Student: The target is a bacterial Imm33-like domain-containing protein.

Target sequence: MTNQQRLVDAQQKICEDYGAPYVLCDMNLKVGIARNVRTGMVPINGLRVAIEGGTCGWYIWAGEDWSDDENFFVPLHAGHLEEWAPIVLPYLGLAPGWRFLLTDSYRDVWHDETLVL

Starting minibinder: NRRIRKGMTPSSWLRLLLPVLGIHLGIEEPAAKRRHAALTRKAERVTTEAEFEAVYEEIKAFVRDFRASQ

Backbone model:
Amino acid sequence: MTNQQRLVDAQQKICEDYGAPYVLCDMNLKVGIARNVRTGMVPINGLRVAIEGGTCGWYIWAGEDWSDDENFFVPLHAGHLEEWAPIVLPYLGLAPGWRFLLTDSYRDVWHDETLVL
Amino acid sequence: NRRIRKGMTPSSWLRLLLPVLGIHLGIEEPAAKRRHAALTRKAERVTTEAEFEAVYEEIKAFVRDFRASQ
Repeated sequence: MTNQQRLVDAQQKICEDYGAPYVLCDMNLKVGIARNVRTGMVPINGLRVAIEGGTCGWYIWAGEDWSDDENFFVPLHAGHLEEWAPIVLPYLGLAPGWRFLLTDSYRDVWHDETLVL
Repeated sequence: NRRIRKGMTPSSWLRLLLPVLGIHLGIEEPAAKRRHAALTRKAERVTTEAEFEAVYEEIKAFVRDFRASQ
């Protein structure tokens, strides 16, 4: 079993555990990610909106605060998430409309209808 | 699950959602940018659930109109 297959299996299991549809996050597509993710700040937040063009729909940031600055999120190829925030990788298969909140000791995953646009 | 959204009042949620949508949809056209900015200003003033729902409906309409124009 390849490392890619292990990741897909883990993503499918997370989706099954929370009752979410599995939707592939193509690692060649981009996510929006806040630079503060690299500081080791927790919790790590993610939300997924509809897949559009070159994005898989994920927006990821760290901490309890965010900035409404247009430059808060920067584009990152999803394949680089292993370097930036490996903790999120098993959750990337959650369908659009889903969110996560992660620390070393805490996980929450939920559907947010306000993301279904 | 209010605790997980603890730092997110209705206004603060809309103020996260709107920049995300701006980036996600690639809003570059001046008219679309003006409409997005107007919604952002409305979101800053939201204090009630009714106001939240009204602005959220406007956001849905904006996204619908934007996609139809592409």

All structures and binding changes here are computed predictions, unconfirmed by measurement.

Is the I4L/M8G variant a weaker or stronger partner for the target?

Tutor: Apparently neither, by prediction, so the baseline stays. The binder's loop residue Ile4 rests against the target's Leu101, Tyr106 and Trp110, and its Met8 against Trp66. Neither replacement keeps a steady contact, which suggests these loop interactions are dispensable here.

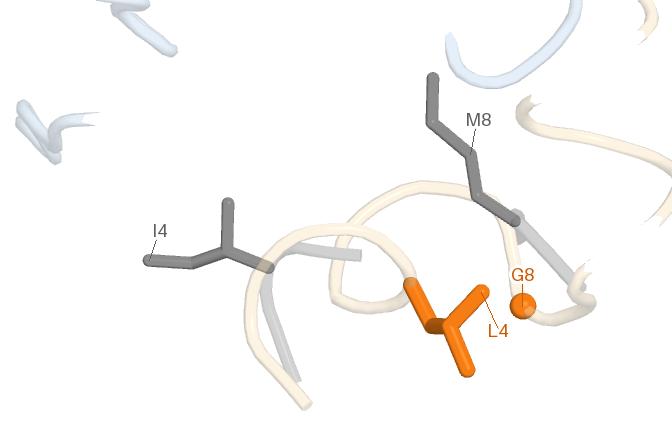
I4L/M8G with the old binder laid onto the new pose, old side chains gray and new ones orange; target residues, blue in close-ups, are too distant to appear. In every panel, a dashed line is a polar contact in that particular model; the description keeps to bonds found in a majority of the models.

Student: Would you classify W13Y/H24K as affinity-enhancing, affinity-reducing or neutral?

Tutor: Strongly affinity-reducing, as predicted, with no reliable placement on the target. Both positions lie in the binder's first helix. Trp13 contacts the target's Leu47, Arg99, Thr114 and Leu115. His24 sits among the target's Val49, Glu52, Thr55 and Tyr59, hydrogen-bonding to Tyr59 and the Ala50 backbone. A long, charged lysine may fit that site badly, but this step cannot separate the substitutions.

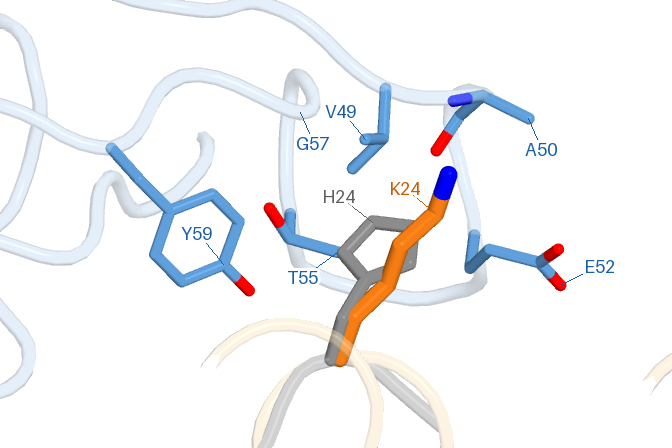
H24K laid onto the earlier pose, near the target's Val49, Ala50, Glu52, Thr55 and Tyr59.

Student: Is the L21K version a better binder than the baseline?

Tutor: No, it is predicted to be poorer. Leu21, in the binder's first helix, leans on the target's Leu117. Lysine keeps that contact and reaches Val49, but putting a charge between hydrophobic side chains probably costs more than the added contact returns.

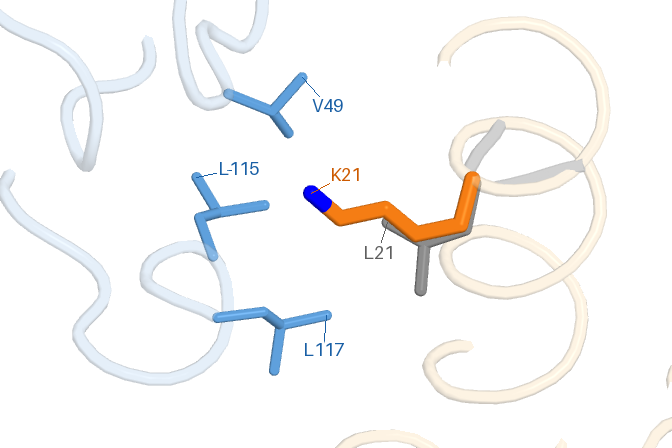
L21K beside the target's Val49, Leu115 and Leu117.

Student: How does M8L/H24Y rate: better, worse or equivalent?

Tutor: Much worse in the prediction, with no trustworthy binding arrangement. The binder's Met8 lies against the target's Trp66, but it has already given way to glycine without evident harm. Suspicion therefore falls on Tyr24, whose larger ring may not fit where histidine bonds to the target's Ala50 and Tyr59.

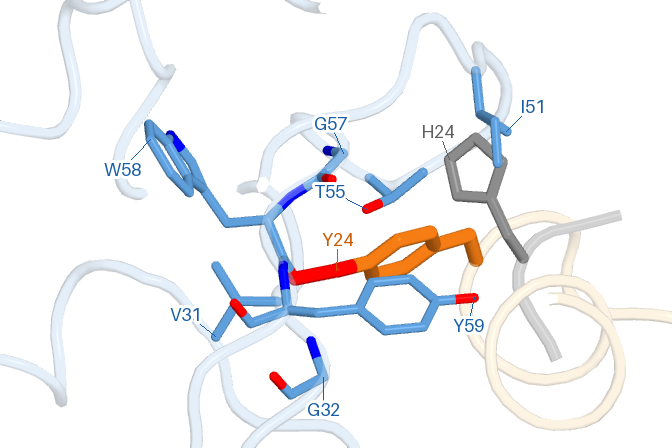
H24Y with the target's Ile51, Thr55, Gly57, Trp58 and Tyr59.

Student: Is R15A/L25A predicted to bind more strongly?

Tutor: No, far more weakly, and its position on the target is uncertain. In the binder's first helix, Arg15 forms a salt bridge with the target's Asp68, while Leu25 only grazes Glu52. Losing the charge pair seems the likelier cause, though neither substitution is tested alone.

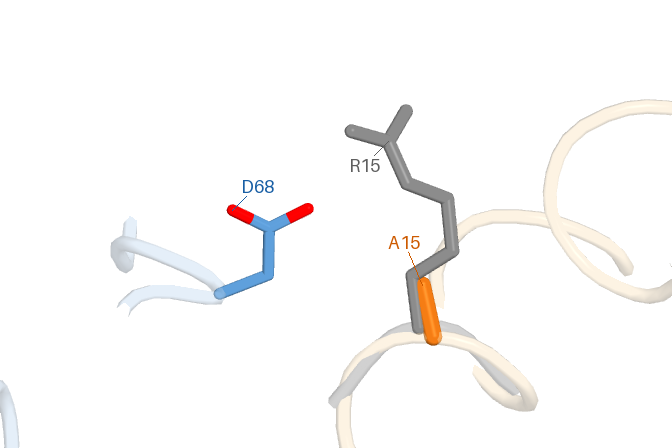
R15A laid onto the earlier pose, beside the target's Asp68.

Student: Does R5D/Y56V outperform the baseline?

Tutor: No, they are predicted to perform alike, so the baseline stands. The binder's loop loses Arg5's salt bridge to the target's Asp112 and its contact with Trp110. In the third helix, Val56 still meets the target's Thr114, but lacks tyrosine's hydrogen bond to that backbone and its contact with Leu117. The binder may compensate through Lys6, which picks up the target's Asp108 and Trp110, and Phe52, which reaches Thr114.

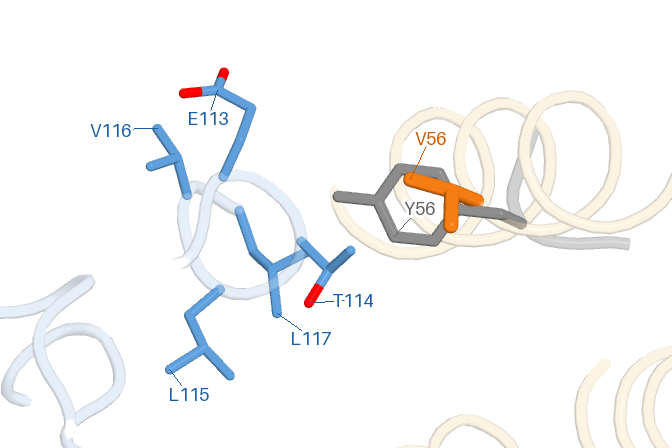
Y56V beside the target's stretch from Glu113 to Leu117.

Student: Does L25M/R67K make a weaker or stronger partner?

Tutor: Neither, the prediction suggests, and it is not carried forward. Met25 gives up the binder's marginal contact with the target's Glu52. In the third helix, Lys67 loses arginine's salt bridge to that glutamate but keeps the hydrogen bond to the target's Leu117 backbone. The salt bridge thus looks expendable.

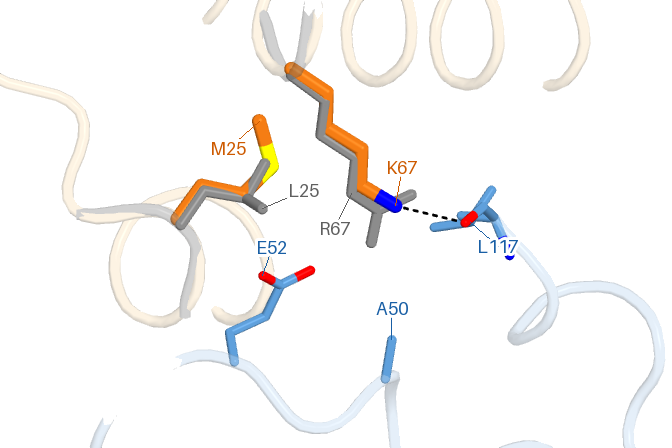
L25M/R67K near the target's Ala50, Glu52 and Leu117.

Student: Is H24W/Y56S affinity-enhancing, affinity-reducing or neutral?

Tutor: Sharply affinity-reducing, by computation, leaving no dependable model of the complex. Serine is too short to reproduce the contacts of the binder's Tyr56 with the target's Thr114 and Leu117, although valine was tolerated there. Tryptophan at the binder's position 24 may crowd the site by the target's Val49 and Tyr59. Every larger replacement for His24 has accompanied a steep predicted loss, always with a second substitution.

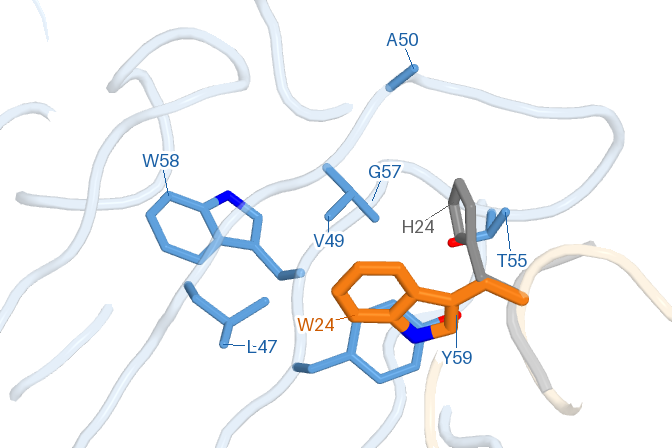
H24W laid onto the earlier pose, among the target's Val49, Ala50, Thr55, Trp58 and Tyr59.

Student: Is R3H/S12Q a better binder than the baseline?

Tutor: Yes, it is predicted to be better, and it becomes the baseline. The binder's loop residue Arg3 has no steady contact, whereas His3 brushes the target's Trp110. Gln12, in the first helix, meets the target's Trp66 as serine does. The loop also rearranges: Lys6 engages the target's Asp108 and Trp110, Ile4 trades Leu101 for Asp112, and Arg5 leaves Trp110. That shift may help, but neither substitution can take the credit alone.

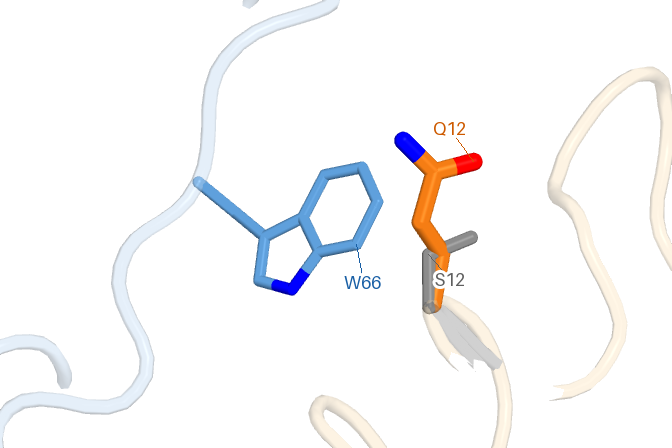
S12Q beside the target's Trp66.

Student: Is K6E/F52Y better, worse or equivalent?

Tutor: Worse, as modelled. Glutamate at the binder's position 6 loses lysine's salt bridge with the target's Asp108, which would now be expected to repel it, and the contact with Trp110. The binder's Arg5 takes over both partners, apparently without making up the loss. In the third helix, Tyr52 also meets the target's Thr114 more lightly than phenylalanine does, so either substitution could contribute.

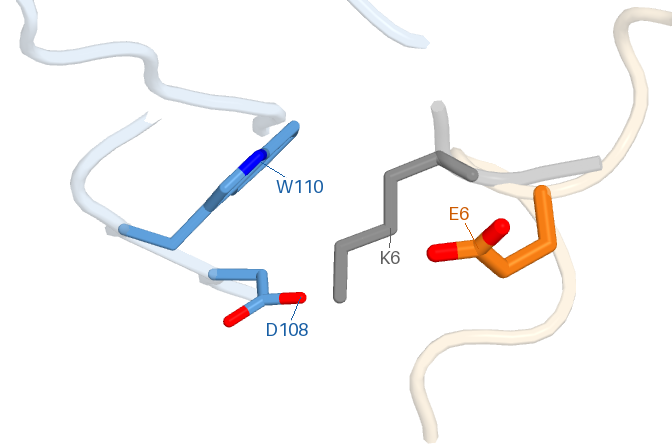
K6E near the target's Asp108 and Trp110.

Student: Is I4V/Q12Y expected to bind more strongly?

Tutor: No, it is expected to bind more weakly. In this baseline, the binder's Ile4 hydrogen-bonds through its backbone to the target's Arg99 and Trp110 and rests against Asp112. Val4 merely skims the target's Leu101, and the binder's Lys6 again yields its partners to Arg5. Tyr12 adds hydrogen bonds to the target's Asp65 and Trp66, but these may not offset the altered loop.

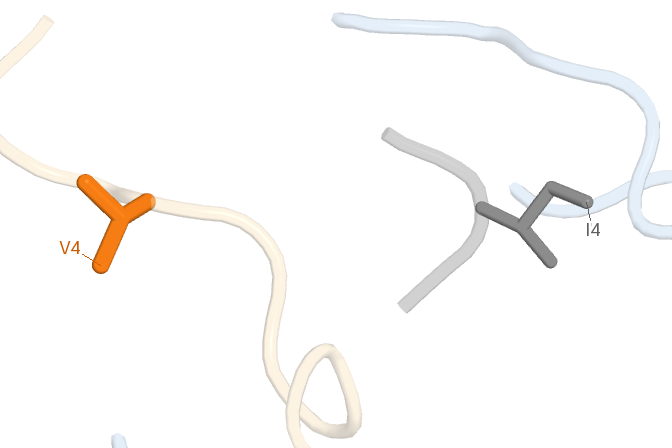
I4V with the old binder laid onto the new pose and no target residue near enough to draw.

Student: Does L17G/R67I outperform the baseline?

Tutor: No, it underperforms badly in the prediction, and no convincing bound position emerges. Both original binder residues hold the target's Leu117, Leu17 by hydrophobic contact and Arg67 by a hydrogen bond to its backbone. Glycine removes a side chain and may loosen the first helix, while isoleucine's side chain can neither donate that bond nor pair with the target's Glu52.

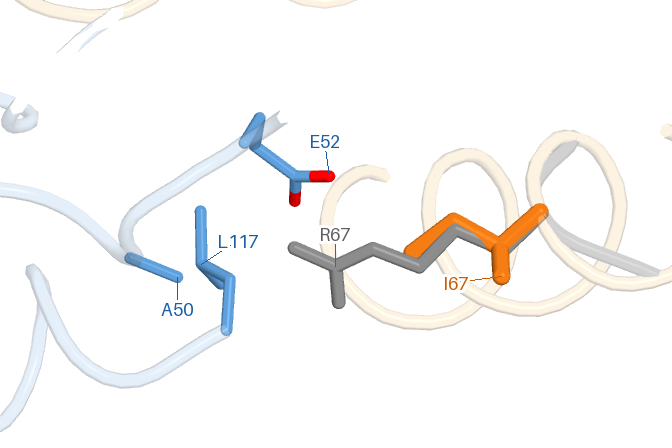
R67I laid onto the earlier pose, near the target's Ala50, Glu52 and Leu117.

Student: Is H3N/W13Y a weaker or stronger partner?

Tutor: Stronger, it appears from the prediction, and this is the new baseline. The binder's Asn3 brushes the target's Trp110 just as histidine does. Tyr13 gives up tryptophan's packing against the target's Leu47, Arg99 and Leu115, but hydrogen-bonds to Asp112 as well as Thr114. Its hydroxyl may suit those polar neighbours, although Asn3 could contribute. This also points to H24K as the trouble in W13Y/H24K.

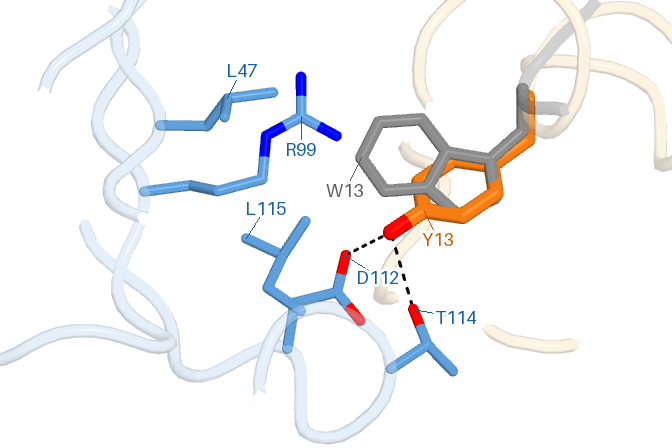
W13Y among the target's Leu47, Arg99, Asp112, Thr114 and Leu115.

Student: How would you classify Q12S: affinity-enhancing, affinity-reducing or neutral?

Tutor: Neutral, as predicted, so the binder keeps Gln12. The shorter serine makes only glancing contact with the target's Trp66. Since this reversal changes so little, glutamine may not be what drove the gain from R3H/S12Q.

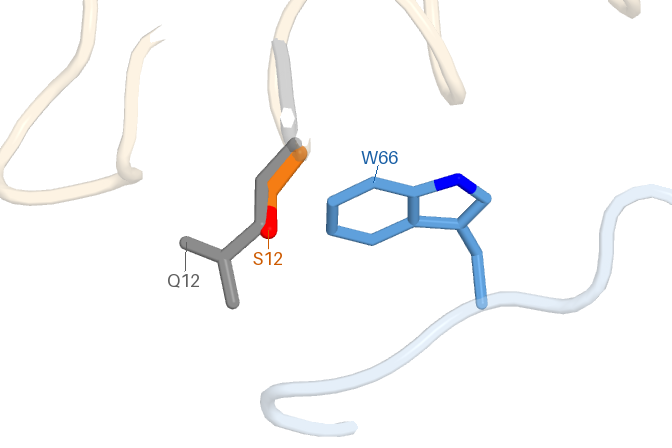
Q12S next to the target's Trp66.

Student: Is V63L/R67F a better binder than the baseline?

Tutor: No, it is predicted to be far poorer, with its docking unresolved. Both positions are in the binder's third helix, facing the target's Leu117. Leucine may crowd the place where Val63 fits, and phenylalanine cannot supply Arg67's hydrogen bond or salt bridge. Lysine's acceptability, set against the isoleucine and phenylalanine variants, suggests position 67 needs a positively charged donor, though all came with other substitutions.

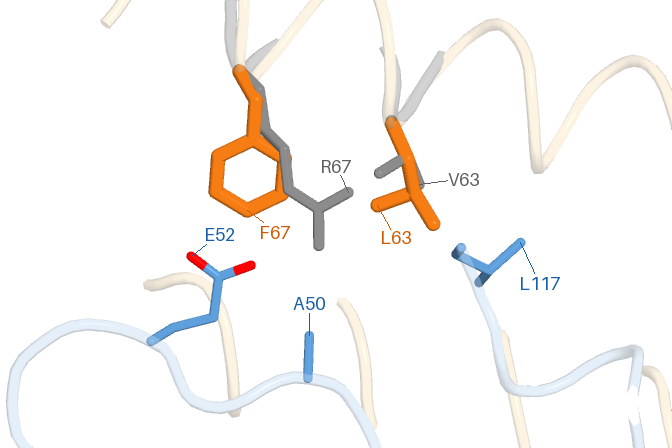
V63L/R67F laid onto the earlier pose, near the target's Ala50, Glu52 and Leu117.

Student: How about H24N: better, worse or equivalent?

Tutor: Better, by prediction, and it becomes the baseline. The binder's Asn24 keeps histidine's hydrogen bonds to the target's Tyr59 and Ala50 backbone, and still touches Val49. It loses Glu52, but adds a hydrogen bond to Thr55 and one from its own backbone to Tyr59. Nearby, the binder's Leu16, Leu17 and Val20 gain contact with the target's Phe73, Leu117 and Val49, respectively. A compact amide probably lets the helix settle closer, which fits the poor showing of larger residues.

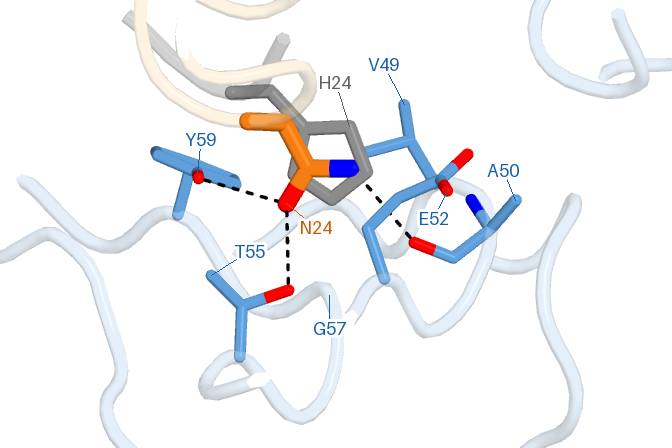
H24N among the target's Val49, Ala50, Glu52, Thr55 and Tyr59.

Student: Is L17I/V20A predicted to bind more strongly?

Tutor: No, much more weakly. In the binder's first helix, Ile17 loses leucine's contact with the target's Leu117 and only grazes Leu47 and Leu115. Ala20 still meets the target's Tyr59 and Phe73 but no longer reaches Val49, and the binder's Leu16 loses the target's Trp66. Together, the changed branching and smaller side chain seem to spoil a close hydrophobic fit.

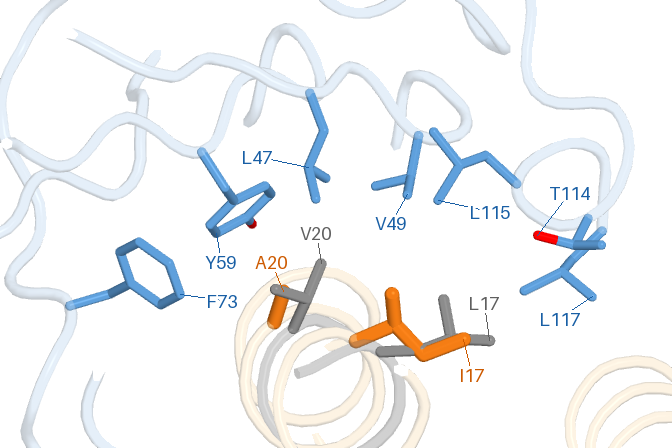
L17I/V20A near the target's Leu47, Val49, Tyr59, Phe73, Leu115 and Leu117.

Student: Which design comes out best overall?

Tutor: The one carrying R3N/S12Q/W13Y/H24N relative to the start. It is predicted to bind far better than the starting design, with a confidently modelled interface.

Final sequence: NRNIRKGMTPSQYLRLLLPVLGINLGIEEPAAKRRHAALTRKAERVTTEAEFEAVYEEIKAFVRDFRASQ

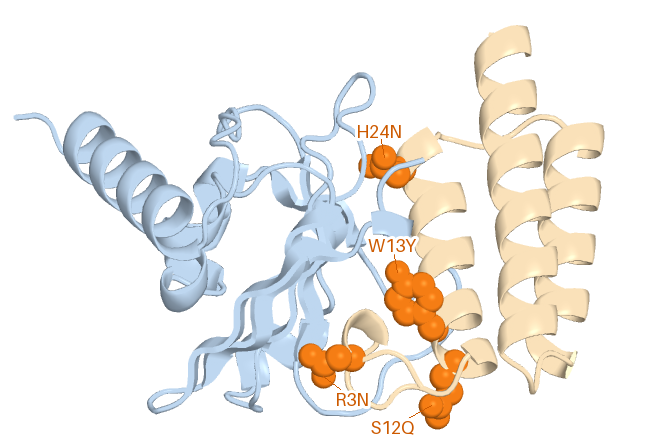
The final complex, with the target pale blue, the binder pale orange and side chains that differ from the start as orange spheres.

Student: So what does this target want from a binder?

Tutor: The predictions favor a first helix with a well-fitted hydrophobic face: Leu16 against the target's Leu47, Trp61, Trp66 and Phe73, Val20 against Val49, Tyr59 and Phe73, and Leu17 and Leu21 against Leu117. The clearest single gain is a small polar asparagine at the binder's position 24, bonding to the target's Ala50, Thr55 and Tyr59.

Paired substitutions give more tentative support to the binder's Tyr13 beside the target's Asp112 and Thr114, positive charges at positions 6 and 15 facing Asp108 and Asp68, and arginine or lysine at 67 for the Leu117 backbone. The binder's positions 5, 8 and 25 look more forgiving.

The predictions argue against bulk at the binder's position 24, lysine at 21, hydrophobic residues at 67, and shrinking or reshaping the side chains at 17 and 20.